Researcher: The target is a thioesterase domain-containing protein from Tautonia, with this sequence: MERPEAPTPPTPGVPADVSDGGFWELLGMVPLPPARPGGPGRVSLRVGEQHLRSLGLMHGGVAAAMLDSFMGRAAFTGSPAGHHLVTVQLNVHFIRPARVGDTLIADGEIQHNGRRSAVVRSELRTDRGALIATGSGTFMHLPTGDGSVGPDRSGGGGSR

The starting design is a 90-residue minibinder: GGESEEEKKERKLREMTVKMYVALFKKHKRKLKKLLASGDNSQAAKDERDVLKVILREFKKFVKEQIEEGFDEYKEVLADLEKEEKSGLD

Predicted starting complex, target first:
Amino acid sequence: MERPEAPTPPTPGVPADVSDGGFWELLGMVPLPPARPGGPGRVSLRVGEQHLRSLGLMHGGVAAAMLDSFMGRAAFTGSPAGHHLVTVQLNVHFIRPARVGDTLIADGEIQHNGRRSAVVRSELRTDRGALIATGSGTFMHLPTGDGSVGPDRSGGGGSR
Amino acid sequence: GGESEEEKKERKLREMTVKMYVALFKKHKRKLKKLLASGDNSQAAKDERDVLKVILREFKKFVKEQIEEGFDEYKEVLADLEKEEKSGLD
């Protein structure tokens, strides 16, 4: 039995923006550069038939995914080396429906980005400015491989 | 005098943003080119053109903002983007 090929690893030497993953490709999310120099990277998506619920409106889960992806990207910019990010709270208010042919952009701002946690706010708008949803989230910066105990990593644990 | 460290950092951030737009545009332009060369259905190509239009619109918006902030070196970039948009490459 043949397995699908593994996802492409992130490009070395590029800032720790790991938005190119299977879930992003599945939904058709496209990373956009920041609106302003030094700001957070944005997330865009063109609404297609595959995004619709039974009544011809975009599924609310797509809006939630875009907001979570944006906020996680933003929070990750503050992650210490050797850490990864997990969402621990996601709140979404759905404002207007989105329809096939709409282009949506998630953008926002970091409210807090400390050593252990981040709080981010986001808005999902069409490219013409119509507000589709708002979001807020709490994210945790967690050490990668802190449960990994290979001999090559024996020196990294317990300096605290 | 010369450029301060803060001005140098800001210039590098602007340059990085431009590189991101160029890379993104090139990626999607190649995707469109492959779709058209393979004779793929018109909806996939139409979708990819729409993505390229969004990329160009956002890139132009960014560049115009830099020019308004006094970075005149971006006027040539804006001219290139308007030429690209006008060509409507298929």

How does it sit?

Modeller: All structures and changes in binding here are computed, not measured. On the binder's first helix, Leu13 and Arg14 meet the target's loop around Pro37, while Met20, Tyr21, Leu24 and His28 lie along target residues 30 to 33. The second helix sets Val54 against the target's Thr103 and Phe62 against Pro37, and forms salt bridges with the target's Arg42, Arg46 and Asp127.

Researcher: The binder's Asp47, in the second helix, pairs with the target's Arg46. Does asparagine in its place undermine the predicted binding?

Modeller: No, it keeps pace, and the starting design remains the parent. Asn47 has no lasting target contact, so that salt bridge seems dispensable, perhaps because the binder's Asp50 also reaches Arg46.

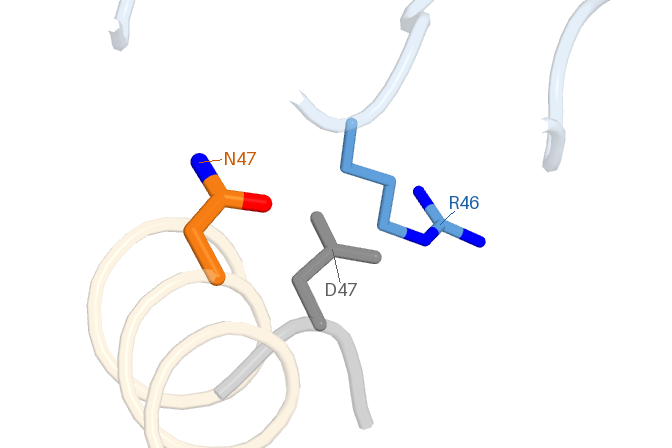
Asparagine in place of Asp47 near the target's Arg46, with the old side chain gray, the new one orange and target residues blue. Each close-up shows one of several predicted models, with close polar atoms joined by dashes; the discussion ignores those that don't recur across predictions.

Researcher: The binder's Leu24 rests on the target's Leu32, and its Glu58 pairs with the target's Arg42. With proline in place of Leu24 and aspartate in place of Glu58, is the mutant expected to bind worse?

Modeller: Yes, far worse, and it cannot be placed reliably on the target. Proline may disrupt the first helix, and the shorter aspartate may fall short of Arg42, but their effects cannot be separated.

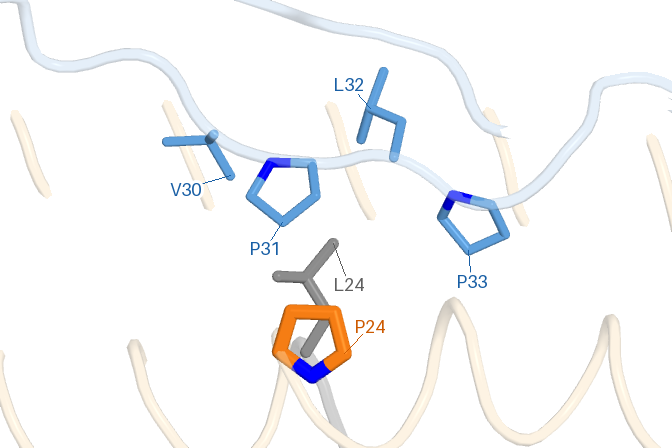
Proline in place of Leu24, laid onto the parent's pose beside target residues Val30 to Pro33.

Researcher: The binder's Arg57 forms a salt bridge with the target's Asp127, and its Phe62 lies against Pro37. Would glutamine in place of Arg57, with isoleucine in place of Phe62, be predicted to bind better or worse?

Modeller: Much worse than the parent. Gln57 only grazes Asp127, Ile62 meets the target's Ala35 and Arg36 instead, and the binder's Met20 picks up Pro34. The new packing apparently cannot make up for losing the charge pair, the ring against proline, or both.

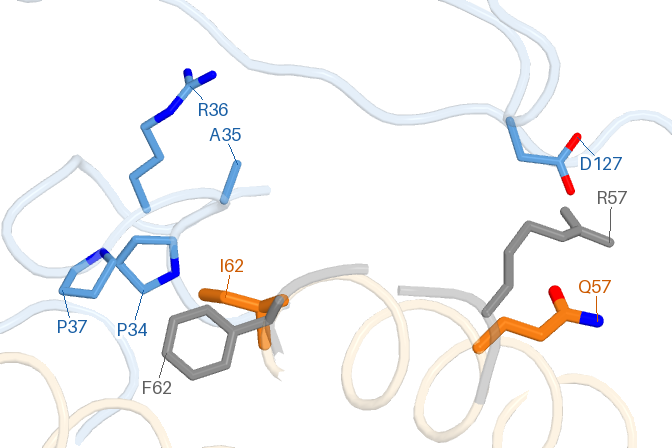
Isoleucine in place of Phe62 and glutamine in place of Arg57, with target residues Pro34 to Pro37 and Asp127.

Researcher: Take leucine in place of Asp47, the partner of the target's Arg46, and tyrosine in place of Phe62, which covers Pro37. Does that undermine the parent's modelled binding?

Modeller: Yes, severely. Leu47 leans on Arg46, but Tyr62 keeps no stable contact. The binder shifts, its Leu13 leaving the target's Gly38 and its Arg14 leaving Pro37. Since removing Asp47's charge was tolerated, I suspect the added hydroxyl, though leucine could contribute.

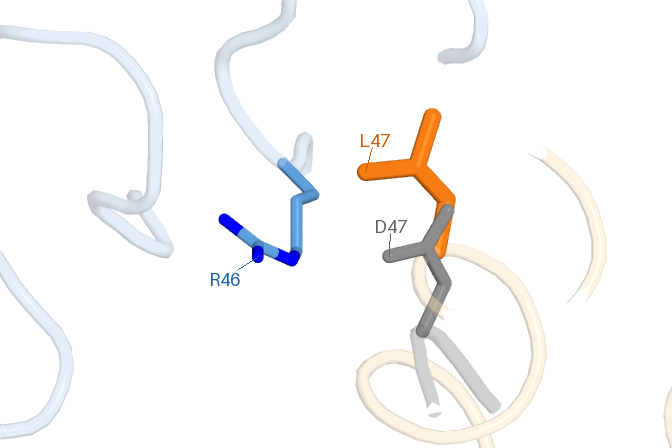
Leucine in place of Asp47, beside the target's Arg46.

Researcher: Glu73, in the binder's third helix, has no regular contact with the target. Is glycine in its place predicted to bind worse?

Modeller: No, about equally, so the parent stays. Gly73 makes no contact either, and the position is probably too far from the interface to matter much.

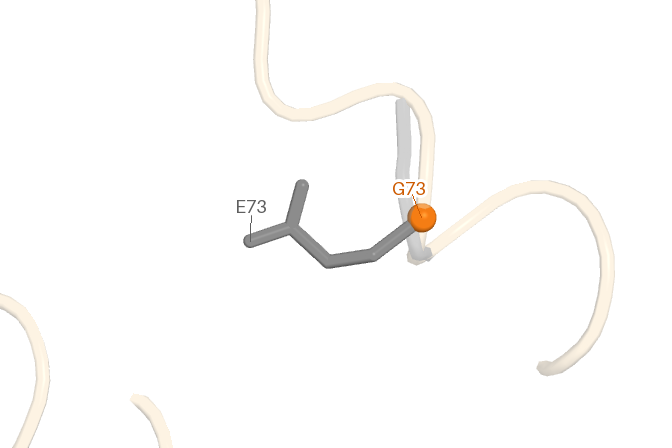
Glycine in place of Glu73, with the old binder laid onto the new pose and no target residue close enough to draw.

Researcher: Lys27, in the binder's first helix, just brushes the target's Asp20. With tyrosine in place of Lys27 and proline in place of Phe62, the Pro37 contact, would predicted binding be better or worse?

Modeller: Far worse, with no dependable pose. Proline removes the aromatic ring and may bend the second helix, which is a plausible cause, but the tyrosine's share is unknown.

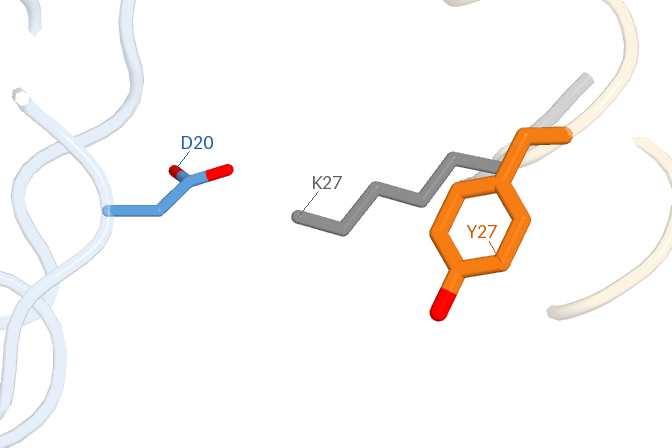
Tyrosine in place of Lys27, laid onto the parent's pose near the target's Asp20.

Researcher: Does histidine in place of Lys27 alone, changing that faint touch on the target's Asp20, undermine the predicted binding?

Modeller: No, it holds level, and the parent is kept. The pose moves, His27 settles against the target's Thr11 and Pro12, and the binder's Glu58 reaches Ile105. These extra contacts bring no clear benefit, and the structure doesn't show why.

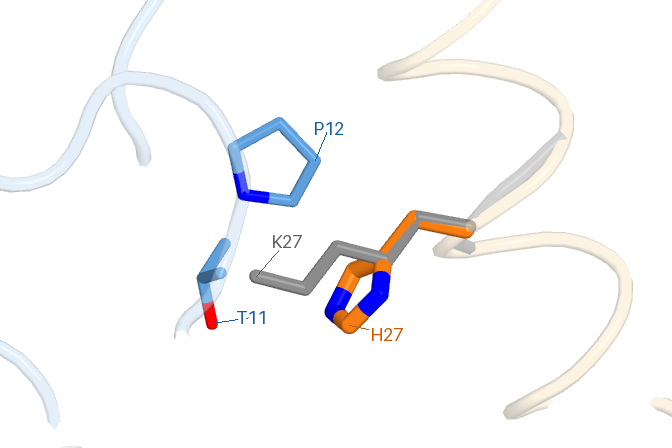
Histidine in place of Lys27 beside the target's Thr11 and Pro12, with the old binder laid onto the new pose.

Researcher: The binder's Lys46 hardly reaches the target's Arg46. With arginine in place of Lys46 and asparagine in place of Phe62, which sits on Pro37, is binding expected to be worse?

Modeller: Yes, worse. Neither new residue holds on to the target, although the binder's Glu58 gains Ile105. A small polar amide is probably a poor substitute for a ring against proline. Still, each Phe62 replacement has come with another mutation, so its role is inferred.

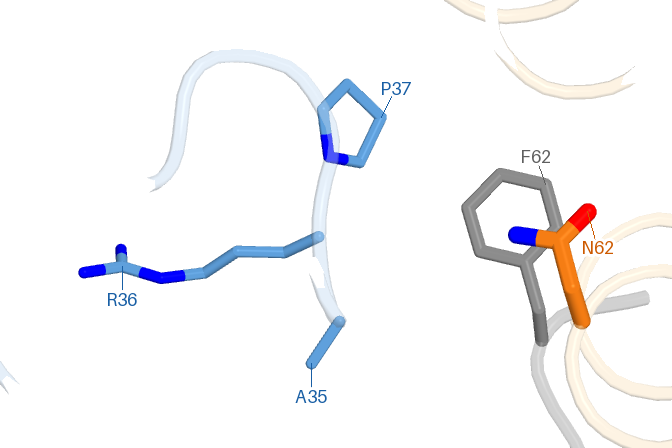
Asparagine in place of Phe62, near the target's Ala35, Arg36 and Pro37.

Researcher: Would methionine in place of Glu58, the binder's partner for the target's Arg42, be modelled as better or worse?

Modeller: Worse than the parent. The salt bridge goes, the pose shifts, and Met58 only skims the target's Leu32, Ile105 and Asp127. This mutation stands alone, and it suggests that loose hydrophobic contact cannot replace the charge pair.

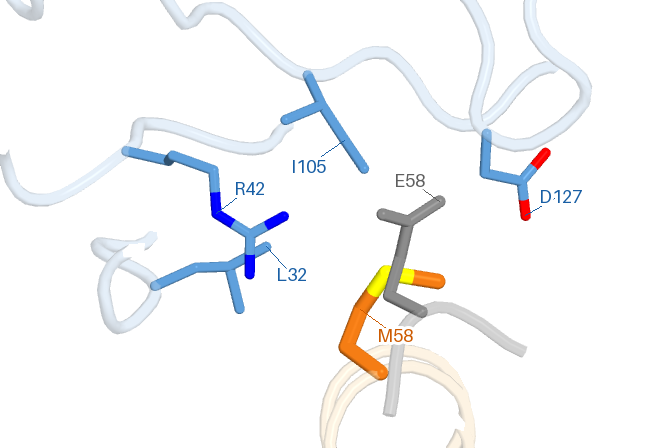
Methionine in place of Glu58, among the target's Leu32, Arg42, Ile105 and Asp127.

Researcher: Asp50, in the binder's second helix, lies against the target's Arg46 and forms a salt bridge with it. Does histidine in its place undermine what the parent does well?

Modeller: No, it builds on it, with better predicted binding, and this mutant becomes the parent. His50 still lies against Arg46 and now hydrogen bonds to the target's Thr103. The ring seems to suit this strand surface by offering both a flat face and a polar nitrogen, outweighing the lost charge.

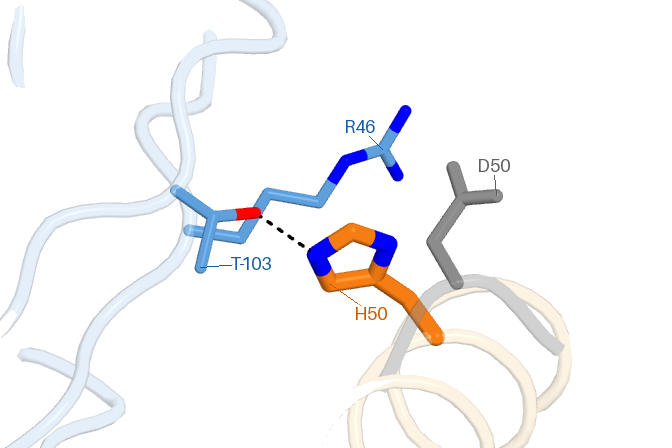
Histidine in place of Asp50, with the target's Arg46 and Thr103.

Researcher: The binder's Tyr21 rests on the target's Pro33 and hydrogen bonds to Arg42, while its Asp47 now lacks a steady partner. With phenylalanine in place of Tyr21 and glutamate in place of Asp47, is predicted binding worse?

Modeller: No, better, and both mutations carry forward. Phe21 keeps Pro33 without the hydrogen bond, and Glu47 stays unengaged. The binder's Met20 gains the target's Gly13, Val54 gains Leu32, and Phe62 gains Ala35. Dropping the hydroxyl may let the helices settle closer, though neither mutation is tested alone.

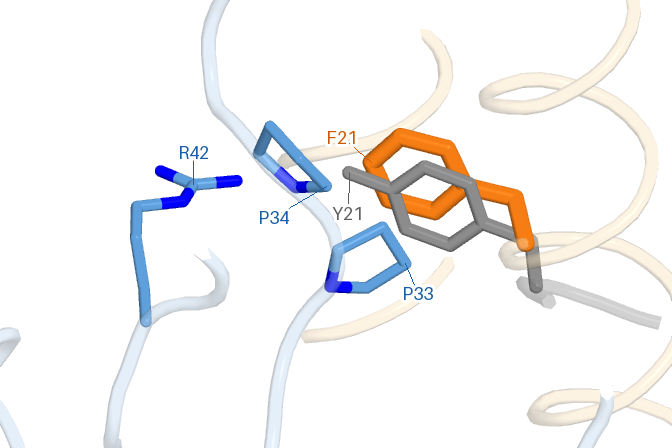
Phenylalanine in place of Tyr21, with the target's Pro33, Pro34 and Arg42.

Researcher: The binder's Met20 now spans the target's Gly13, Pro33 and Pro34, and its Val51 touches Val30. Would glutamine in place of Met20, with isoleucine in place of Val51, be expected to bind better or worse?

Modeller: Much worse. Gln20 retains only Pro33, while Ile51 still meets Val30. The binder's Phe62 also loses Ala35, and its Gln66 loses Pro37. A polar amide may suit this proline-rich patch poorly, or the bulkier isoleucine may push the binder outward.

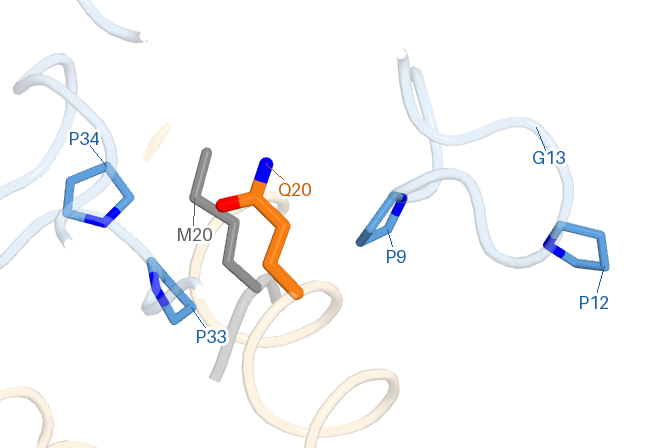
Glutamine in place of Met20, with the target's Pro9, Pro12, Gly13, Pro33 and Pro34.

Researcher: Neither Glu5 nor Met16, in the binder's first helix, touches the target consistently. Do proline in place of Glu5 and glutamate in place of Met16 undermine the modelled binding?

Modeller: No, the mutant keeps pace, and the parent is unchanged. Neither new residue engages the target. Proline is probably tolerated because it falls near the start of the helix, where a backbone amide hydrogen is less needed.

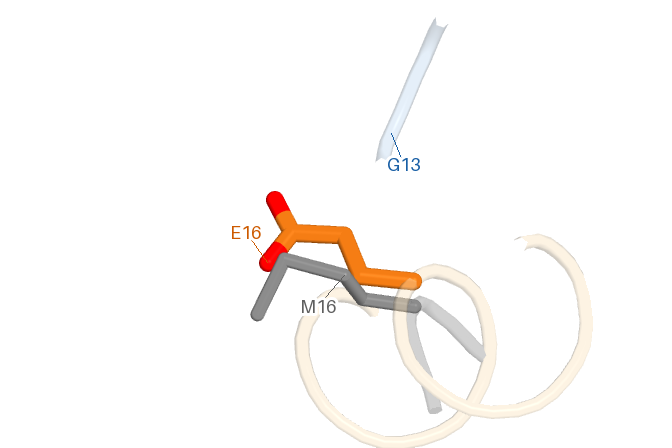
Glutamate in place of Met16, near the target's Gly13.

Researcher: Consider phenylalanine in place of Met20, which covers the target's Gly13, Pro33 and Pro34, and tyrosine in place of Lys61, which has no settled contact. Is the mutant predicted to bind worse?

Modeller: Yes, far worse. Phe20 holds only Pro33, and Tyr61 finds no partner. The binder's Glu58 loses Ile105, and its Phe62 loses Ala35. Glutamine at 20 gave up the same glycine and proline contacts, so methionine's flexible, nonpolar shape may be what fits, although both mutants carry a second change.

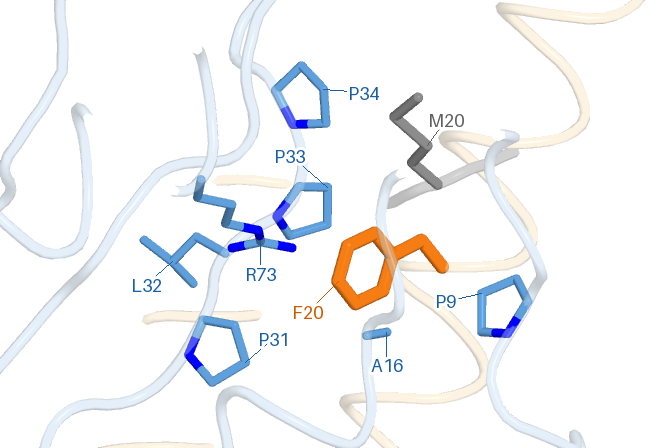
Phenylalanine in place of Met20, with the target's Pro9, Ala16, Pro31 to Pro34 and Arg73.

Researcher: Gln66, in the binder's second helix, lies against the target's Pro37. Would lysine in its place give better or worse predicted binding?

Modeller: Worse than the parent. Lys66 keeps Pro37, but the binder shifts, with Met20 losing the target's Gly13 and Pro34, and Phe62 losing Ala35. A positive charge near the target's Arg36 might be unwelcome, but the contacts do not establish that.

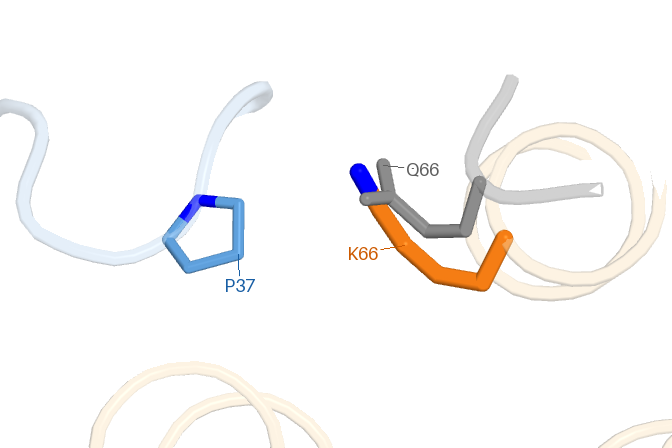
Lysine in place of Gln66, beside the target's Pro37.

Researcher: The binder's Phe21 sits on the target's Pro33, and its Leu24 covers Pro31, Leu32 and Pro33. Do leucine in place of Phe21 and arginine in place of Leu24 undermine the predicted binding?

Modeller: Yes, badly, and no trustworthy pose emerges. Arginine brings a charge to a nonpolar patch, and leucine offers Pro33 less surface than a ring does. Either could be responsible.

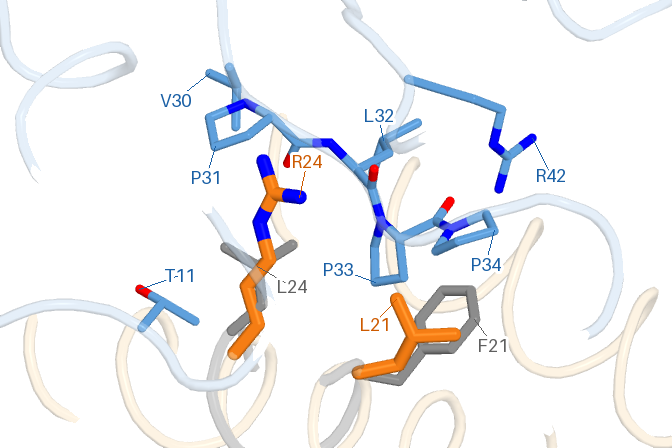
Arginine in place of Leu24 and leucine in place of Phe21, laid onto the parent's pose by the target's Thr11, Val30 to Pro34 and Arg42.

Researcher: Which design is best overall?

Modeller: The one with phenylalanine in place of Tyr21, glutamate in place of Asp47 and histidine in place of Asp50. It is predicted to bind better than the start, with a confidently modelled interface. Its sequence is: GGESEEEKKERKLREMTVKMFVALFKKHKRKLKKLLASGDNSQAAKEERHVLKVILREFKKFVKEQIEEGFDEYKEVLADLEKEEKSGLD

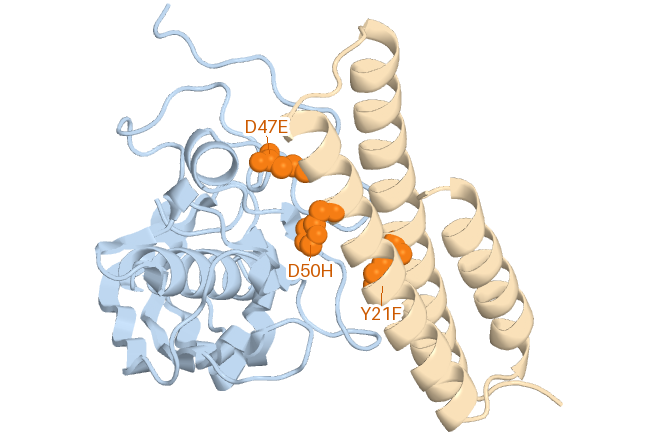
The final complex, with the target pale blue, the binder pale orange and the side chains that differ from the start as orange spheres.

Researcher: What does this target want from a binder?

Modeller: The predictions favor nonpolar cover for the target's proline-rich stretch from Val30 to Gly38. On the binder, that means flexible methionine at 20, phenylalanine at 21 and 62, leucine at 13 and 24, and valine at 51 and 54, with Arg14 and neutral Gln66 against Pro37. They also favor an acid at 58 for the target's Arg42, histidine at 50 for its Arg46 and Thr103, and probably arginine at 57 for its Asp127. Salt bridges to Arg46 appear optional, and binder positions 5, 16 and 73 tolerate the changes tried.

The predictions argue against methionine at 58 and lysine at 66. With less certainty, since those mutations came in pairs, they also argue against replacing Met20 or Phe62, putting a charge at 24, or placing proline within the contacting stretches of helix.